The target is an XkdW family protein from Bacillus.

Target sequence: MQIFLYDDDFYYKRPEIVVGPGSMPENSTAVKPKDGLWRAKFIPSLNDWIEGADQEYINGLKKDQFAEKNPVSEQLSALGRQLADEKLARKQAEIANKALGEHLVSLKLELLSIKGGKEIET

Starting binder sequence: SSIKEQMEVLLAKMKANLDERAERLASIRKQLEAATDMTPEDKAMLFAQQDEDDAEQDKNYAIYEALQ

Co-folded model of the target and the binder:
């Protein structure tokens, strides 16, 4: 039988499996917390879980999540800048090489008009 | 022969552009290989992008060789 534990303030702790009668721990319920709760809080009079997080709690979680990303984001930022620089340089090189190729084709055509086709065979 | 000399200059510029990009792509791959703070999913995605860019570079070198 699966049960769901909560602390002395009724906040969700963890699921647990119990076997046999009379092994129901204190501060437990058979009602599963619904998905989407930031900080599930059990209300015994409702026999159900509610959202117990206030805005300060949620802001604290977002701050911790943001702080954890900072060291990784420094390495990713350097890589991201280098990838963006390569994408820009690729675009510029593509434009330049297209112009060079068009100029080359123009020169080959000029050779053909002067030489009457002998350069075509090579 | 002035036309032939101009063609040689244009080909050299095209090759220099291709070589410069090849060096940048190699530098990015080396940094990806050394990265330690990246998730396996992010690393795989960036390596897949690098493989695509390398394949494009191979195509561009083939175009250069065809113009030679």
């Amino acid at each position: 039988m699966q049960i769901f534990l909560y602390d002395d303030d009724f906040y969700y702790k963890r699921p647990e499996i119990v076997v046999g009668p009379g092994s129901m721990p204190e501060n437990s319920t058979a009602v599963k917390p619904k998905d989407g709760l930031w900080r599930a809080k059990f209300i015994p009079s409702l026999n159900d879980w509610i959202e117990g997080a206030d805005q300060e709690y949620i802001n604290g979680l977002k701050k911790d999540q943001f702080a954890e990303k900072n060291p990784v984001s420094e390495q990713l930022s350097a890589l991201g800048r280098q990838l963006a620089d390569e994408k820009l340089a690729r675009k510029q090189a593509e434009i330049a090489n297209k112009a060079l190729g068009e100029h080359l084709v123009s020169l080959k055509l000029e050779l053909l008009s002067i030489k009457g086709g002998k350069e075509i065979e090579t | 022969s002035s036309i032939k000399e101009q063609m040689e200059v244009l080909l050299a510029k095209m090759k220099a552009n291709l070589d410069e990009r090849a060096e940048r792509l190699a530098s990015i791959r080396k940094q990806l290989e050394a990265a330690t703070d990246m998730t396996p999913e992010d690393k795989a995605m960036l390596f897949a992008q690098q493989d695509e860019d390398d394949a494009e570079q191979d195509k561009n070198y083939a175009i250069y060789e065809a113009l030679q």

Every structure and outcome here reflects a computed view of the interface, and none was measured in a lab.

The first candidate makes two replacements in the binder's first helix, M7->F and L18->V. The starting design is the incumbent, the best so far, but it has no reliable placement on the target, so neither old residue has known partners. Basically, the pair pushes predicted binding downward. The candidate cannot be placed reliably either, and the loss cannot be assigned to the rigid ring at 7 or to the shorter, branched side chain at 18.

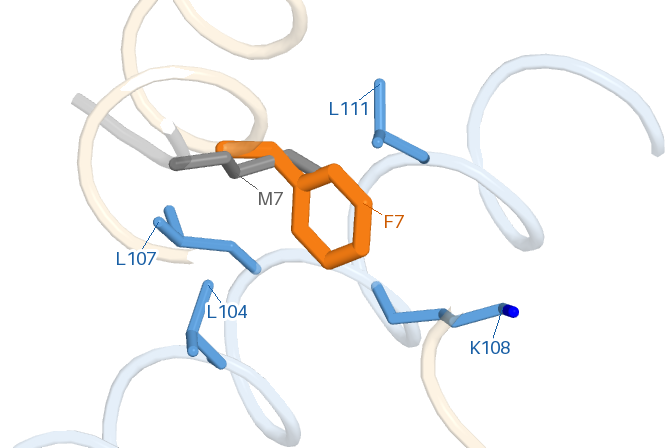
Binder M7->F beside target L104, L107, K108 and L111, with the old side chain in gray, the new one in orange and the target's residues in blue. Only one of the repeated predictions is pictured each time, with dashes for its possible hydrogen bonds; the text counts only contacts that most of the models share.

Next, E56->D shortens an acidic side chain in the binder's second helix, where the contacts of E56 are unknown. With D56 in place, the binder is predicted to match the incumbent, which stays. The pose remains uncertain, though keeping the charge may be what makes this change harmless.

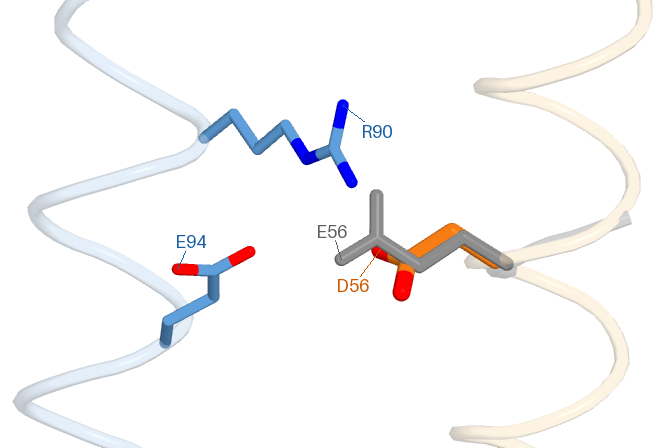
Binder E56->D with target R90 and E94, the old binder laid onto the new pose.

L10->Q exchanges a first-helix leucine, whose partners are unresolved, for a polar amide of similar size. What L10->Q produces, where the target is concerned, is weaker predicted binding. No trustworthy contacts explain this, but one possibility is that the position prefers a nonpolar side chain. L10 stays.

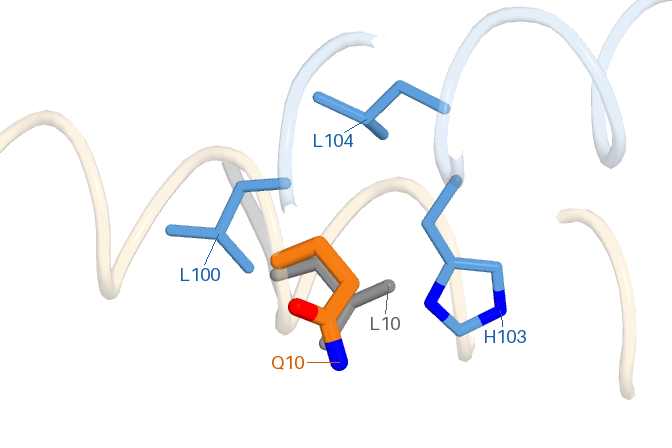
Binder L10->Q with target L100, H103 and L104, the old binder laid onto the new pose.

Another candidate combines N17->F in the first helix with L67->R near the end of the second. Neither old residue can yet be located against the target. The sequence containing both is predicted to bind more loosely and is set aside. Its placement is also doubtful, and either the loss of an amide or the arrival of a charge could be responsible.

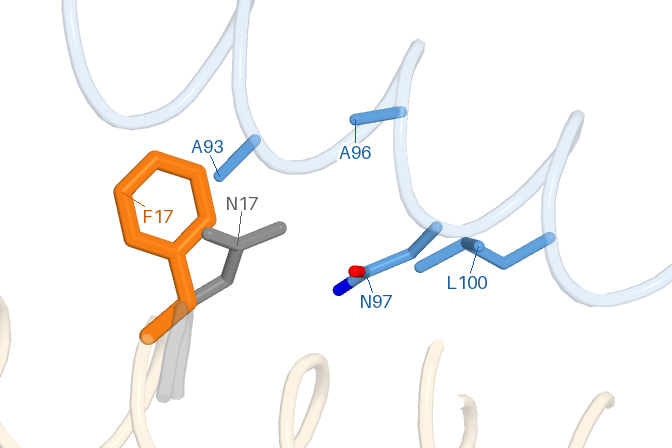
Binder N17->F with target A93, A96, N97 and L100.

I3->Y puts an aromatic ring near the binder's N terminus, in place of an isoleucine with no established contacts. In the model, I3->Y renders the binder neither more nor less potent at binding the target. The position seems to tolerate bulk, although no dependable pose shows how. I3 is retained.

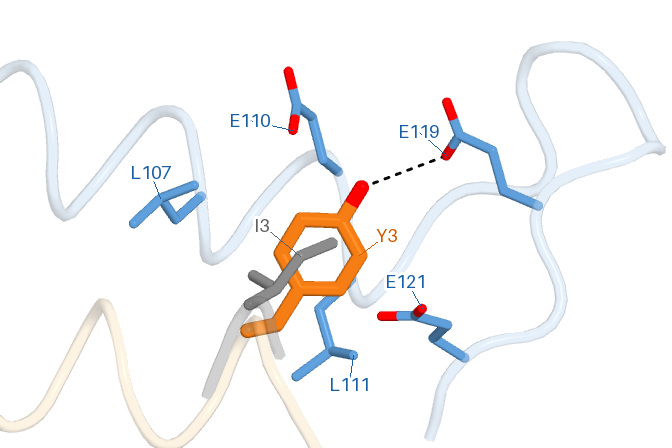
Binder I3->Y with target L107, E110 and L111, the old binder laid onto the new pose.

L10->A and I28->L come together, trimming one nonpolar side chain and reshaping another, both with unknown partners. Basically, they push predicted binding nowhere, and neither is carried forward. The pose is still unsettled. Set beside L10->Q, this suggests that position 10 tolerates lost bulk better than added polarity, unless L28 is masking a cost.

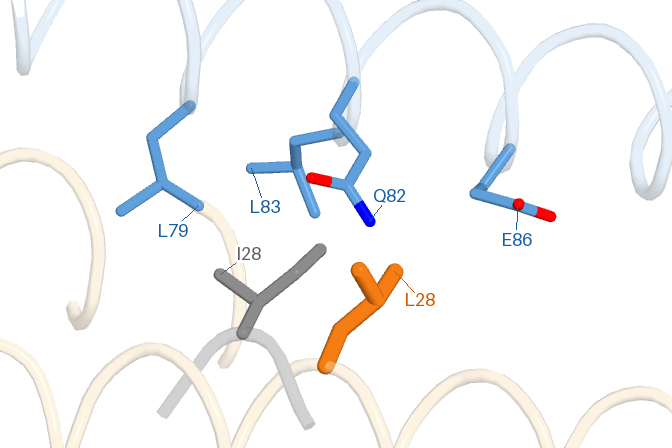
Binder I28->L with target L79, Q82, L83 and E86.

L11->I and L32->W alter two first-helix leucines whose contacts are likewise undetermined. With both in place, the binder is expected to underperform the incumbent, and no clear docking emerges. Isoleucine suits a helix less well than leucine, and tryptophan needs much more room, so either could account for the decline.

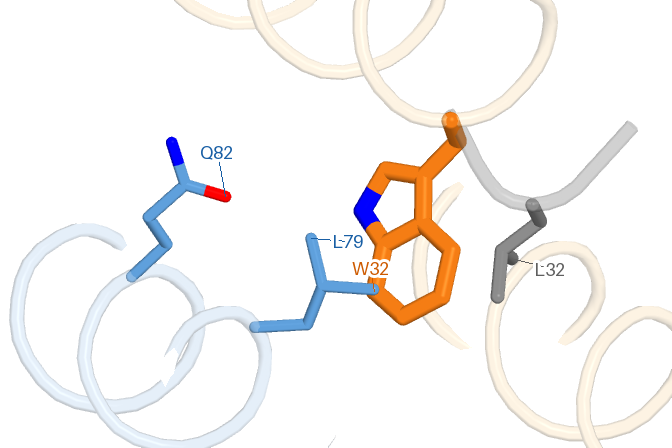
Binder L32->W with target L79 and Q82.

L11->F changes one of those unplaced leucines on its own. What it produces is unaltered predicted binding, so the starting design remains the incumbent. The ring has no reliable contacts to inspect, but a larger hydrophobic residue appears acceptable here.

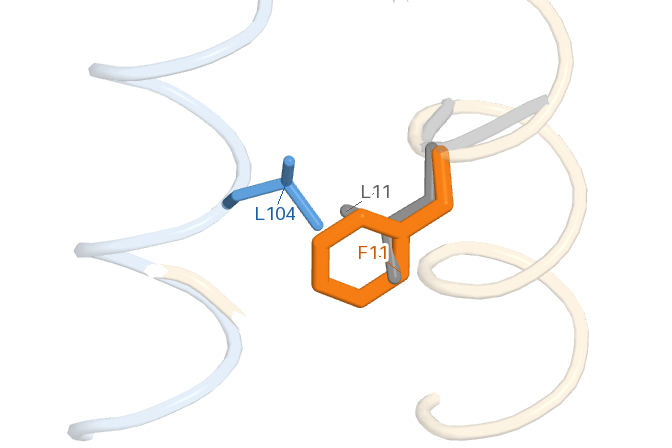
Binder L11->F with target L104, the old binder laid onto the new pose.

The next candidate carries K13->R and E20->P, replacing two charged first-helix residues with no assigned partners. The sequence containing them is predicted to bind the target far more tightly, and it becomes the incumbent. The binder now takes a definite position, with its R13 lying against target L100 and its P20 making no lasting contact with the target. Arginine keeps lysine's charge and offers a broad, flat end that can cover a leucine. Proline tends to bend or break a helix and might act through the binder's shape. Since the two arrive together, neither can take the credit alone.

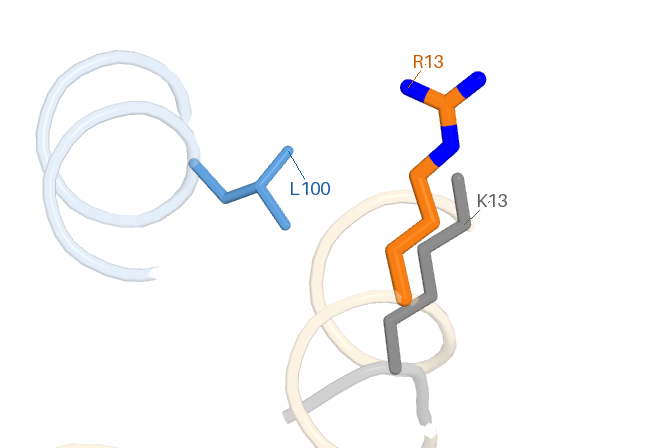
Binder K13->R with target L100.

Q50->L changes a second-helix glutamine that rests against target L83. The replacement renders the binder more potent in the prediction, and it joins R13 and P20 in the incumbent. Binder L50 meets the same target leucine. The likely gain is therefore in the quality of the contact: two leucines can bury nonpolar surface together without drawing an amide away from water.

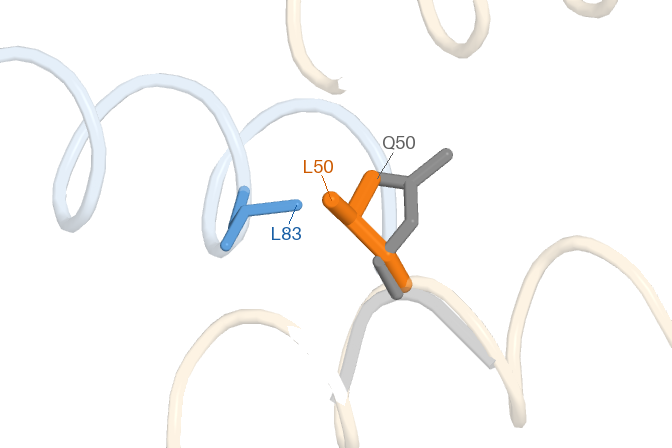
Binder Q50->L with target L83, the old binder laid onto the new pose.

I3->A and N17->I alter two different kinds of contact. In the incumbent, I3 nestles against target L107, E110 and L111, while binder N17 forms a hydrogen bond with target N97. Basically, the pair pushes predicted binding steeply downward, and both replacements are dropped. The binder no longer has a dependable placement. Alanine probably covers too little of the target's leucines, and an isoleucine side chain cannot form the hydrogen bond, but the share of each in the loss is unknown.

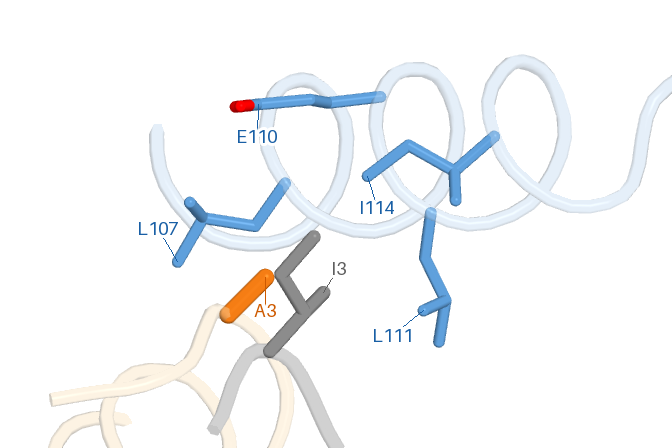
Binder I3->A with target L107, E110, L111 and I114.

I3->Y returns, now in a background where I3 is seen to touch target L107, E110 and L111. With Y3 in place, the modelled binder appears to match the incumbent, so I3 stays. The tyrosine lies against target L107, E110 and I114 and forms a hydrogen bond with E110. Meanwhile, target L111 loses its contact with both position 3 and binder K4. The gains and losses plausibly cancel, a reminder that an added hydrogen bond need not improve an interface.

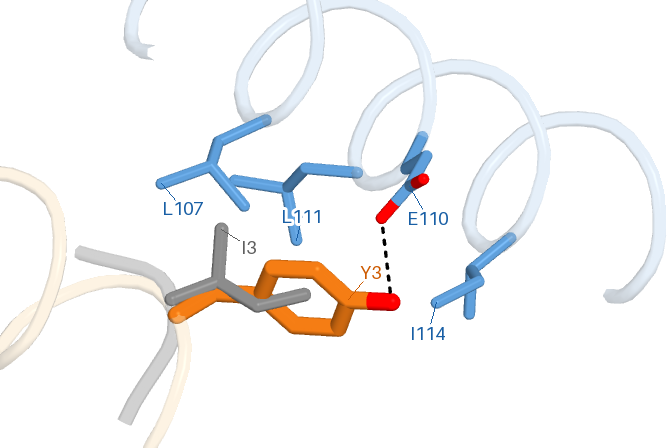
Binder I3->Y with target L107, E110, L111 and I114.

M7->R puts a positive charge where the binder's methionine fits among target L104, L107 and K108. What M7->R produces is much weaker predicted binding, and M7 is kept. Binder R7 still reaches the two leucines but no longer touches K108. Farther away, binder M14 loses its contact with target G101, and binder L67 loses its backbone hydrogen bond to target K108. A charge is probably costly in this greasy spot, and repulsion from the target's lysine could spread the disturbance to both binder helices.

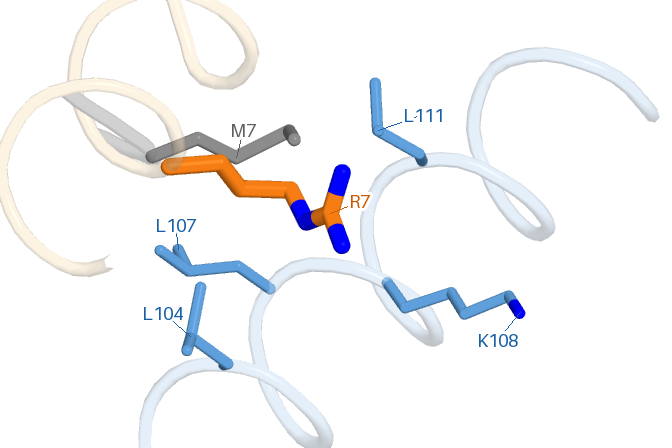
Binder M7->R with target L104, L107, K108 and L111.

R21->I replaces a first-helix arginine that lies against target R90, with the two positive charges close together. The sequence containing I21 is computed to bind more tightly and becomes the incumbent. The isoleucine contacts target A89 and R90, and binder Q57 now touches R90 as well. Relief of charge repulsion is a likely reason, along with a nonpolar surface suited to alanine and to the hydrocarbon stem of the target's arginine.

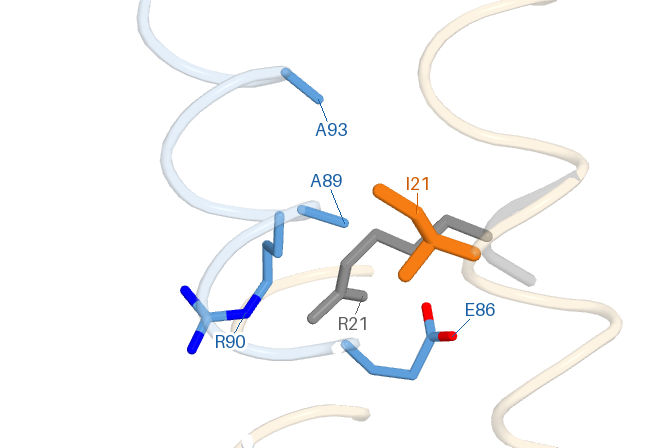
Binder R21->I with target E86, A89, R90 and A93.

Q68->H changes the binder's C-terminal residue, which lies beyond the second helix and only grazes target K108. It renders the binder neither more nor less potent in the prediction, and Q68 remains. Histidine brushes the same lysine just as lightly, so the position probably contributes little with either side chain.

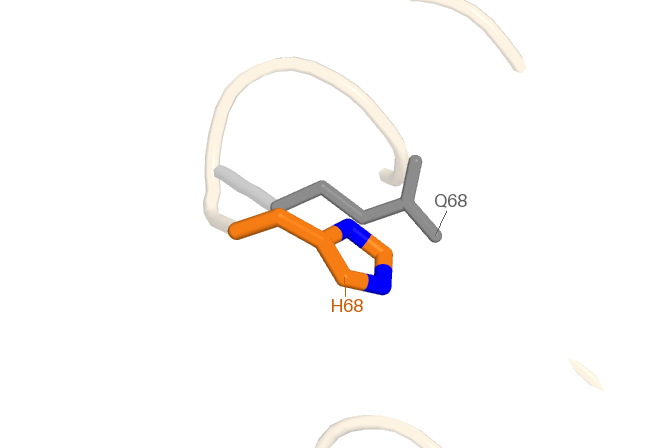
Binder Q68->H, with no target residue near enough to be drawn.

L32->K introduces a charge late in the first helix, where the binder's leucine sits against target L79. Basically, L32->K pushes predicted binding downward, and the incumbent stands. Binder K32 still touches L79, but neighbouring binder Q31 no longer does. Lysine's stem can imitate part of a leucine, yet its charged tip prefers water and may loosen the local packing.

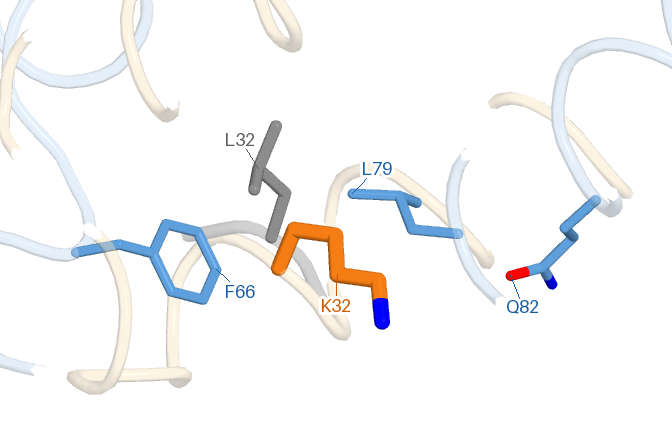
Binder L32->K with target F66, L79 and Q82, the old binder laid onto the new pose.

The best design of the series carries K13->R, E20->P, R21->I and Q50->L. It is predicted to bind far better than the start, and its interface is modelled with confidence.

Final binder sequence: SSIKEQMEVLLARMKANLDPIAERLASIRKQLEAATDMTPEDKAMLFAQLDEDDAEQDKNYAIYEALQ

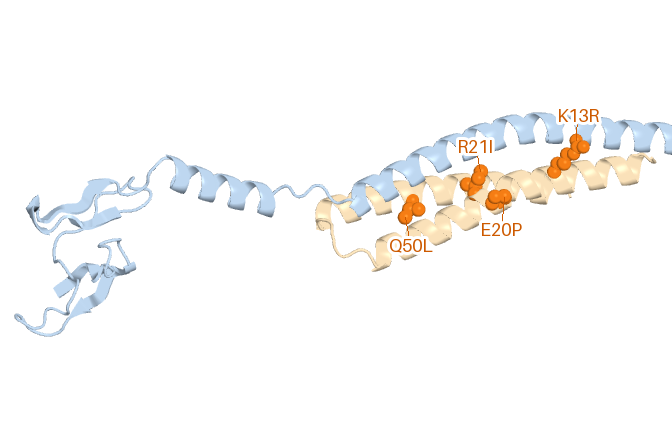
The whole final complex, with the target in pale blue, the binder in pale orange and the side chains that differ from the start as orange spheres.

The predictions favor a binder that lays two helices along the target's helical stretch from Q75 to L111 and covers its leucines with mostly nonpolar side chains. At one end, binder I3, M7, L10, L11, M14 and L67 cover the patch around target L100, L104, L107 and L111. Position 3 accepts isoleucine or tyrosine, and position 11 leucine or phenylalanine. Position 7 does much better with methionine than arginine, and position 10 better with leucine than glutamine, though the results at 10 and 11 come from designs without a reliable pose. At the other end, binder I28, L32, M38, L46 and L50 cover target L76, L79 and L83, and leucine is preferred to lysine at 32 and to glutamine at 50.

Between these patches, the favored design matches the target's polar groups. Binder R24, E52 and D53 form salt bridges with target E86, K87 and R90, respectively, while binder N17 and N60 form hydrogen bonds with target N97 and E94. None of these is tested alone. Beside target R90, binder position 21 does better with nonpolar isoleucine than with arginine. Binder R13 and P20 are best kept as a pair, since their large predicted gain is never separated.

The predictions argue against charge at binder positions 7 and 32, against a positive side chain beside target R90, and against giving up both the bulk at binder position 3 and the amide at 17.